Binder design against a VOC domain-containing protein

The target is a VOC domain-containing protein from ecological metagenomes: MTDKKFPELQGLHHFAWKCRDCEETIDFYEGILELPMVHEIRKDYVPSTGQYAPYRHIFFQMKDGSYIAFFELGDNLGIKTDTDDWIVHFAFKANNREELLKAKARLEINGIEVIGPTRHDNFIESIYFFDPNGLRLEITYVIK

The starting design is an 86-residue minibinder: SSALVAAVVAELKKPGKYAAKYFAVRDYQRNRGLTKEFLQQVLAELERTASPNNKNEQAAIRLLRRMLARIEALEEATGVGPGRRR

Predicted structure:
């Protein structure tokens, strides 16, 4: 009898979340964060039931080739979680403090409230803000 | 500029976060069949009347410029064929 090894996972492919309005999310992620929207899926029917349930699914690509992605379900609702908002979040990586501060400045001139920079031990330094859907975002760099 | 242009400009000058400004423009675009030309008129009037030191008004100008840039990008894509892939 031999143990079966789990295959070596190659990294994060994408994070999927919910948006209330695709065009607002596109302006935020592509327009402000400058993440290109490289892919979109549109469906009108649930394949397994044939039920009419239109949705859009949009993908914004990060530098490492991974994506942050969103479903728009037509209910005009953003994110709802059953835990505190400081727990559930998505963190982007920046190269250094200078880039972190440039990100903060760009967010602020576009009317987005930013918390930080906040230092976490001698490990990382971060800024925090919300997207228009209620998703808490972090941009962080590793302290050298 | 028209009364509709003035109404949108007035909404954009109200204090508000990113999302409130976005939907001040988006609601007019969706519900009234607004064109690129109308948004150009809103931007021109906002630029003419905004204070350079008013961060709220300047954020609104940036938003309008991004919205117009997206419309132009979509027009370029549809001029080659159907809209962007889903």
């Amino acid at each position: 009898m031999t143990d079966k090894k789990f295959p070596e996972l190659q990294g994060l492919h994408h994070f999927a979340w919910k948006c209330r309005d695709c065009e607002e999310t596109i302006d935020f992620y592509e327009g402000i964060l400058e993440l290109p929207m490289v892919h979109e899926i549109r469906k009108d029917y649930v394949p397994s039931t044939g039920q009419y349930a239109p949705y859009r699914h949009i993908f914004f690509q990060m530098k490492d080739g991974s994506y942050i992605a969103f479903f728009e379900l037509g209910d005009n609702l953003g994110i709802k979680t059953d835990t505190d908002d400081w727990i559930v979040h998505f963190a982007f990586k920046a190269n250094n403090r200078e880039e972190l501060l440039k990100a903060k400045a760009r967010l602020e001139i576009n009317g987005i409230e930013v918390i930080g920079p906040t230092r976490h031990d001698n490990f990382i330094e971060s800024i925090y803000f919300f997207d228009p859907n209620g998703l808490r975002l972090e941009i962080t760099y590793v302290i050298k | 500029s028209s009364a509709l242009v003035a109404a949108v400009v007035a909404e954009l000058k109200k204090p508000g976060k990113y999302a409130a400004k976005y939907f001040a423009v988006r609601d007019y675009q969706r519900n009234r069949g607004l064109t690129k030309e109308f948004l150009q008129q809103v931007l021109a009037e906002l630029e003419r009347t905004a204070s350079p030191n008013n961060k709220n008004e300047q954020a609104a100008i940036r938003l309008l410029r991004r919205m117009l840039a997206r419309i132009e990008a979509l027009e370029e894509a549809t001029g080659v064929g159907p809209g962007r892939r889903r």

All structures and binding effects here are computed, and only experiments could confirm them.

Trial 1. With Tyr18 to Gln and Arg66 to Phe, does the binder become less sticky toward the target?

Prediction: Yes, far less sticky than the baseline, the best design so far, and no reliable bound arrangement emerges. Tyr18, on the binder's second helix, rests against the target's Phe28, Ile32 and Pro132 and hydrogen-bonds to its Asp27 and Glu24 backbone. Arg66, on the fourth helix, forms a salt bridge with target Asp27 and a hydrogen bond to Asn110. Losing either the ring or the charge could be responsible.

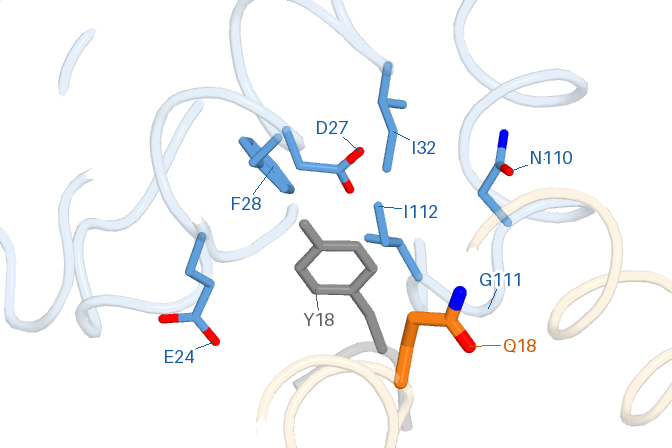
Tyr18 to Gln overlaid on the baseline, with the old side chain gray, the new one orange, and target residues including Asp27, Phe28 and Ile32 blue. In every panel, a dashed line is a polar contact in that particular model; a bond that most other predictions lack is treated as absent in the text.

Trial 2. Are Arg66 to Lys and Arg86 to Gln favourable changes for binding?

Prediction: No, highly unfavourable, with the binder's placement uncertain. Binder Arg86 has no lasting target contact, so suspicion falls on position 66. Lysine keeps the charge but may not span target Asp27 and Asn110 as arginine's broad guanidinium group does.

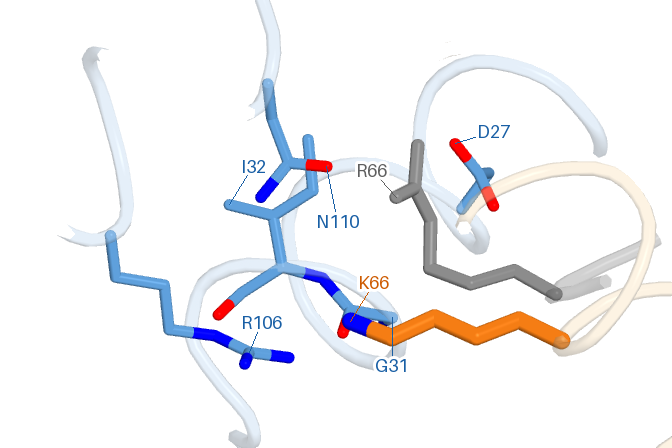
Arg66 to Lys, overlaid near target Asp27 and Asn110.

Trial 3. Do Arg26 to Lys and Arg84 to Phe make this a better binder?

Prediction: No, a much worse one. On the second helix, Lys26 keeps the salt bridge to target Asp21 but loses arginine's contact with Glu23. Phe84, at a previously unengaged loop position, now touches that glutamate. An oily ring is a poor partner for a carboxylate, though either change could be at fault.

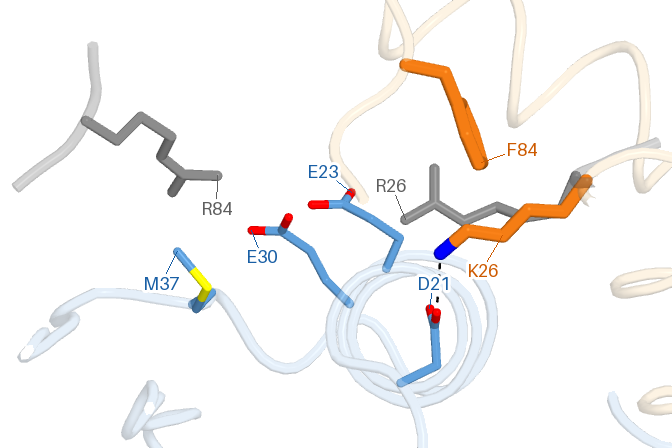
Arg26 to Lys and Arg84 to Phe, near target Asp21 and Glu23.

Trial 4. If Lys17 were changed to Gly, would binding suffer?

Prediction: Yes, severely, and the complex becomes uncertain. This binder loop residue only grazes target Gly111 and Glu113, so its contacts hardly explain the loss. Glycine may loosen the backbone beside Tyr18.

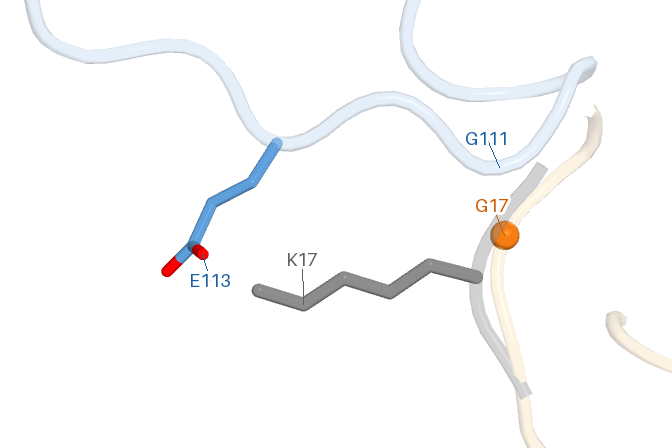
Lys17 to Gly, overlaid near target Gly111 and Glu113.

Trial 5. Do Phe23 to Arg and Pro82 to Ser compromise recognition of the target?

Prediction: No, recognition improves, and both changes enter the baseline. Phe23, on the second helix, lies against target Arg20, Asp21 and Glu24. Arginine may suit this polar patch better, although it sits near the like-charged Arg20. Loop position 82 makes no lasting contact either way. Elsewhere, binder Tyr18 gains contact with target Ile112, and binder Tyr22 with target Asp27. Neither change can be credited alone.

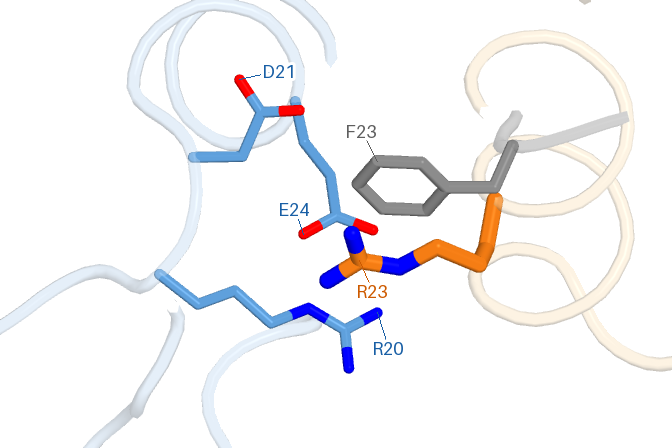
Phe23 to Arg, near target Arg20, Asp21 and Glu24.

Trial 6. Would Ala19 to Lys make the binder better?

Prediction: Probably not; it looks far worse, with no dependable fit. Ala19, on the second helix, sits against target Pro132, where a long, charged side chain may be hard to accommodate.

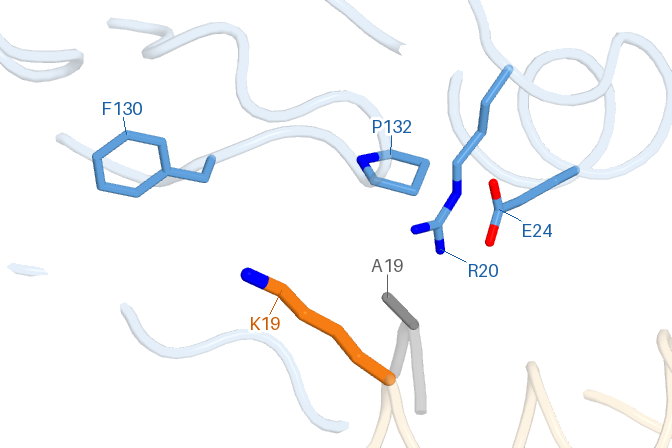
Ala19 to Lys, overlaid near target Arg20 and Pro132.

Trial 7. With Tyr18 to Trp, does the binder become less sticky?

Prediction: Yes, much less sticky, and its position is unresolved. Tyrosine fits among target Phe28, Ile32, Ile112 and Pro132 while hydrogen-bonding to Asp27. Tryptophan is bulkier and lacks the hydroxyl, so aromatic character alone seems insufficient.

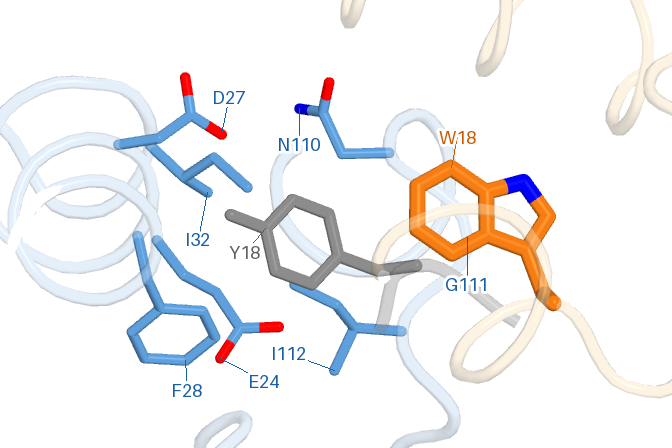
Tyr18 to Trp, overlaid near target Asp27, Phe28 and Ile112.

Trial 8. Is Lys17 to Thr a favourable change for binding?

Prediction: No, strongly unfavourable, leaving no trustworthy complex. In the current baseline, Lys17 forms a salt bridge with target Glu113, which short, neutral threonine cannot reproduce.

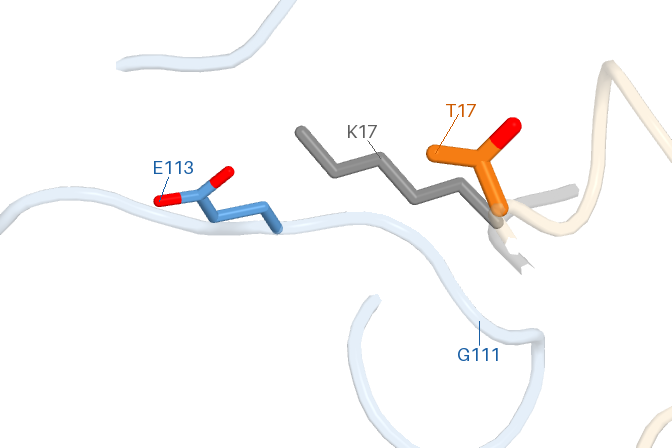
Lys17 to Thr, overlaid near target Gly111 and Glu113.

Trial 9. Does Lys17 to Gly make the current baseline a better binder?

Prediction: No, a far worse one, again without a reliable placement. Glycine removes the bridge to target Glu113. Since threonine also fares badly, losing lysine's reach and charge is a likelier shared cause than added flexibility.

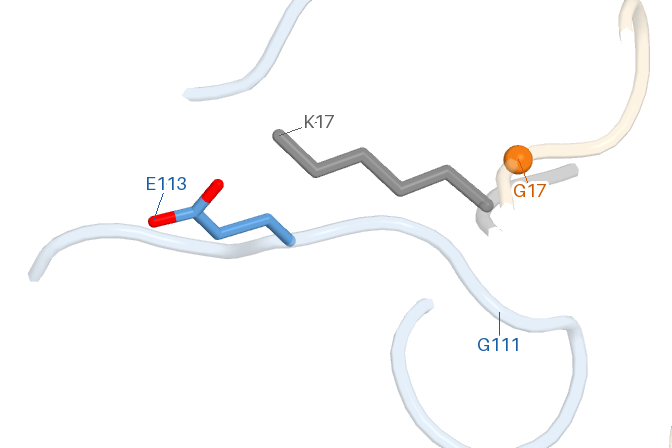
Lys17 to Gly, overlaid beside target Gly111 and Glu113.

Trial 10. If Lys17 were changed to His and Arg66 to Lys, would binding suffer?

Prediction: Yes, greatly, and no clear binding mode remains. Mostly neutral histidine is unlikely to preserve the bridge to target Glu113, while lysine may disturb the bonds to target Asp27 and Asn110. Their effects cannot be separated.

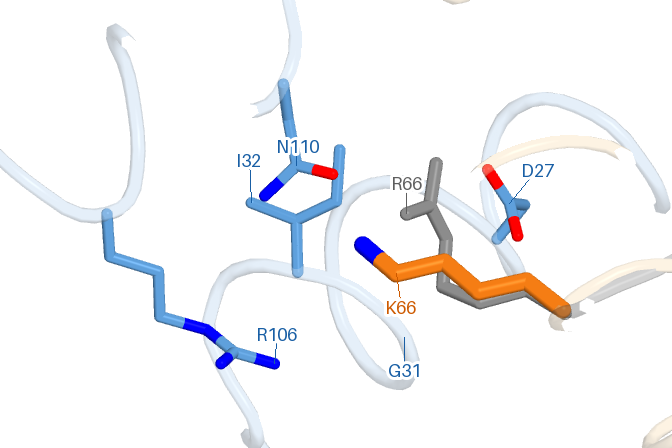
Arg66 to Lys, overlaid near target Asp27, Ile32 and Asn110.

Trial 11. Do Ala59 to Arg and Arg66 to Gln compromise recognition?

Prediction: Yes, badly, leaving the bound arrangement in doubt. Ala59, on the fourth helix, touches target Asn110, and arginine may crowd that spot. Glutamine at 66 also lacks the charge that pairs with target Asp27.

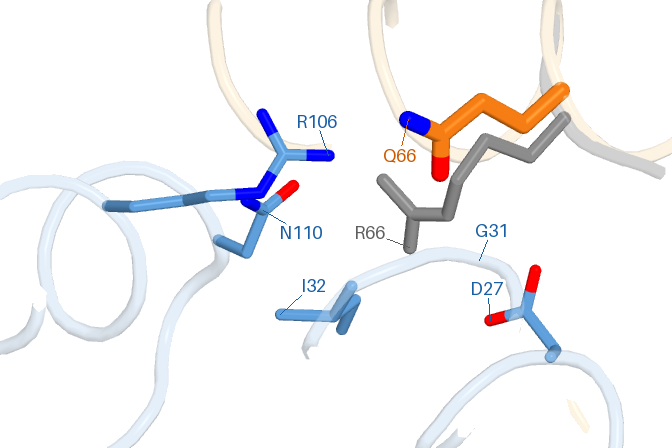
Arg66 to Gln, overlaid near target Asp27 and Asn110.

Trial 12. Would Ala59 to Phe and Arg62 to Trp make the binder better?

Prediction: Probably not; it looks much worse and cannot be placed reliably. Arg62, also on the fourth helix, lies against target Ile109 and hydrogen-bonds to its backbone. The large rings may sacrifice that bond or crowd target Ile109 and Asn110.

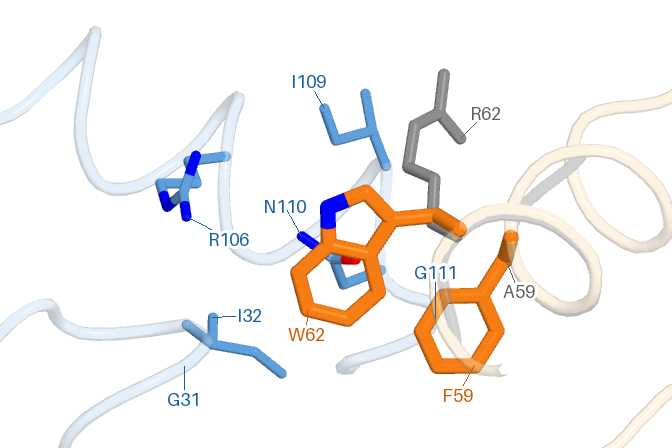
Ala59 to Phe and Arg62 to Trp, overlaid near target Ile109 and Asn110.

Trial 13. With Phe38 to Gln, does the binder become less sticky?

Prediction: No, it becomes stickier, and Gln38 joins the baseline. Neither residue at this third-helix position keeps contact with the target, so contacts do not explain the gain. An effect on the binder's own fold is possible.

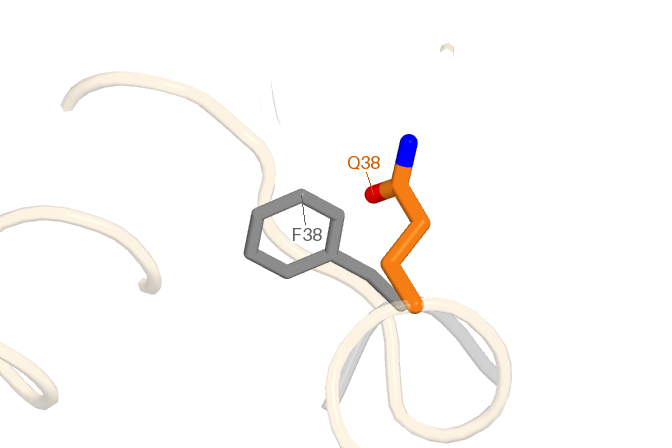
Phe38 to Gln, with no target residue near enough to draw.

Trial 14. Are Tyr18 to Leu and Arg62 to Met favourable changes for binding?

Prediction: No, very unfavourable. Leu18 touches only target Ile112, losing tyrosine's wider packing and its hydrogen bonds to Asp27 and the backbones of Glu24, Phe28 and Gly111. Met62 touches target Ile109 and Asn110 but lacks arginine's backbone bond, and binder Tyr22 loses contact with target Glu23. Nonpolar contact seems a poor replacement for this network.

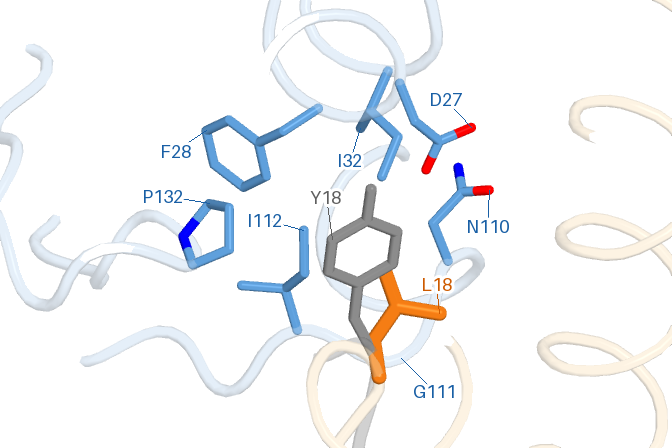
Tyr18 to Leu, near target Phe28, Ile32 and Ile112.

Trial 15. Do Arg62 to Lys and Arg66 to Val make this a better binder?

Prediction: No, a far worse one, with no convincing fit. Valine cannot form the salt bridge to target Asp27, and lysine may reach the target's Ile109 backbone less well than arginine. Either could matter.

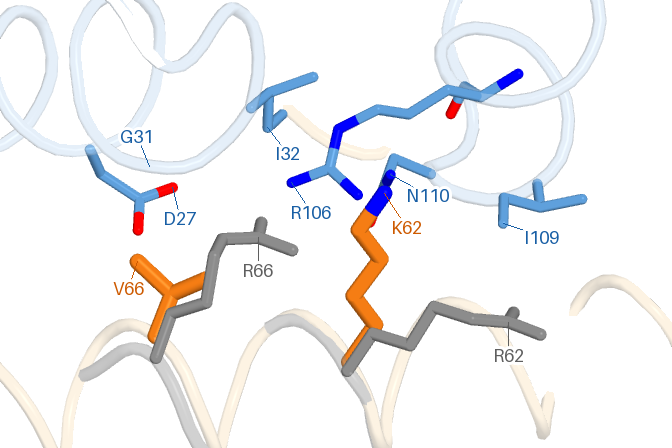
Arg62 to Lys and Arg66 to Val, overlaid near target Asp27 and Ile109.

Trial 16. If Tyr18 were changed to Phe and Ala19 to Val, would binding suffer?

Prediction: Yes, heavily, and the complex is poorly defined. Phenylalanine keeps the ring but drops the hydroxyl that can bond to target Asp27. Branched valine may also crowd target Pro132, so the hydroxyl's role is not isolated.

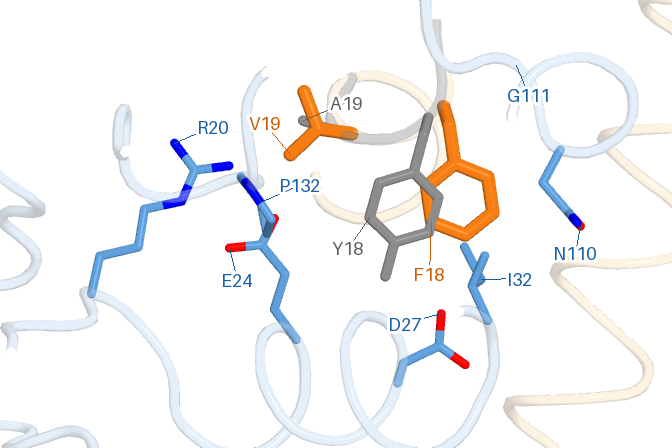
Tyr18 to Phe and Ala19 to Val, overlaid near target Asp27 and Pro132.

Trial 17. Does Ala19 to Lys compromise recognition in the current baseline?

Prediction: Yes, severely. Like alanine, Lys19 touches target Pro132, but it also brings its positive charge against target Arg20, and binder Tyr18 loses its bond to the target's Phe28 backbone. Repulsion and crowding could explain both this result and trial 6.

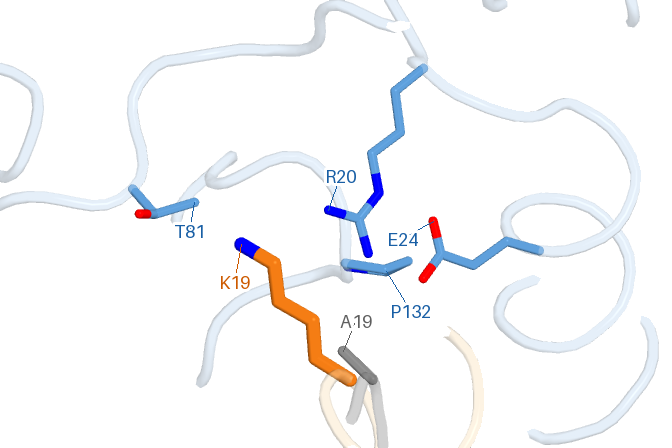
Ala19 to Lys, near target Arg20 and Pro132.

Trial 18. Would Leu74 to Gln make the binder better?

Prediction: Probably not; it looks about the same, and the baseline keeps leucine. On the fourth helix, Leu74 only brushes target Glu23, whereas glutamine hydrogen-bonds to it. That bond may merely replace bonds to water.

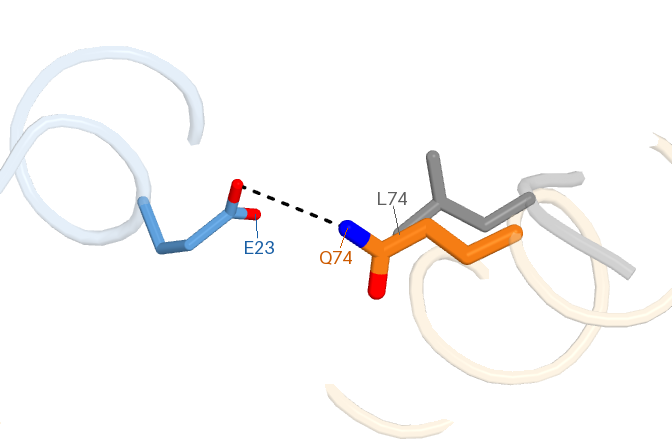
Leu74 to Gln, near target Glu23.

Trial 19. With Ala59 to Val, does the binder become less sticky?

Prediction: No, about equally sticky, so alanine stays. Valine keeps the contact with target Asn110 and adds one with Gly111. There seems to be room for a slightly larger side chain, but little reward.

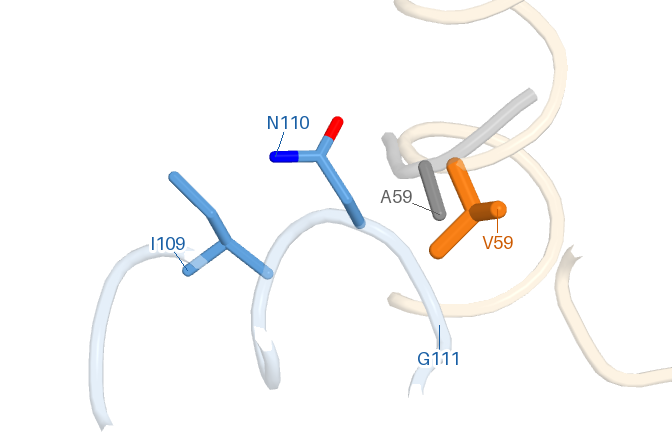
Ala59 to Val, near target Asn110 and Gly111.

The best design comes from trial 13 and carries Phe23 to Arg, Phe38 to Gln and Pro82 to Ser. It is predicted to bind far better than the start, through a confidently modelled interface.

Final sequence: SSALVAAVVAELKKPGKYAAKYRAVRDYQRNRGLTKEQLQQVLAELERTASPNNKNEQAAIRLLRRMLARIEALEEATGVGSGRRR

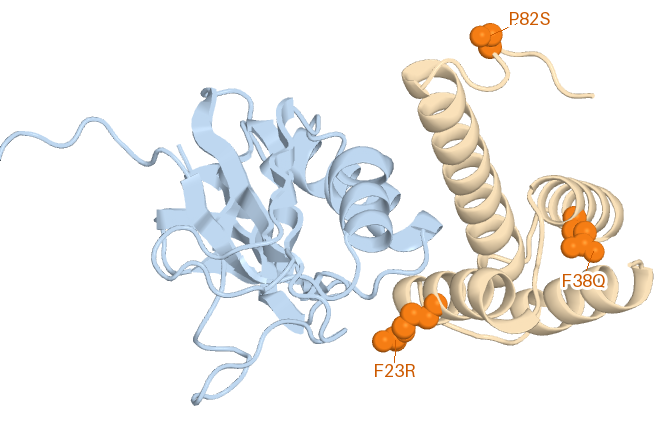
The final complex, with the target pale blue, the binder pale orange and side chains that differ from the start as orange spheres.

For this target, the predictions favour tyrosine at binder position 18, combining a ring against target Phe28, Ile32, Ile112 and Pro132 with hydrogen bonds to Asp27 and the nearby backbone. Flanking it, they favour a long, positive Lys17 for target Glu113 and a small Ala19 against target Pro132. They also favour keeping binder Arg62 for the target's Ile109 backbone and binder Arg66 for its Asp27 and Asn110, although neither is changed alone.

The modelled interface also meets the target's acidic Asp21, Glu23 and Glu24 with binder Tyr22, Arg26, Arg30 and Arg70, whose individual contributions remain untested. Position 59 accepts alanine or valine, and polar replacements at 38, and at 23 and 82 together, are favoured for reasons that remain unclear. The predictions argue against replacing Tyr18, putting a bulky positive side chain at 19, or giving up the salt bridges at 17 and 66.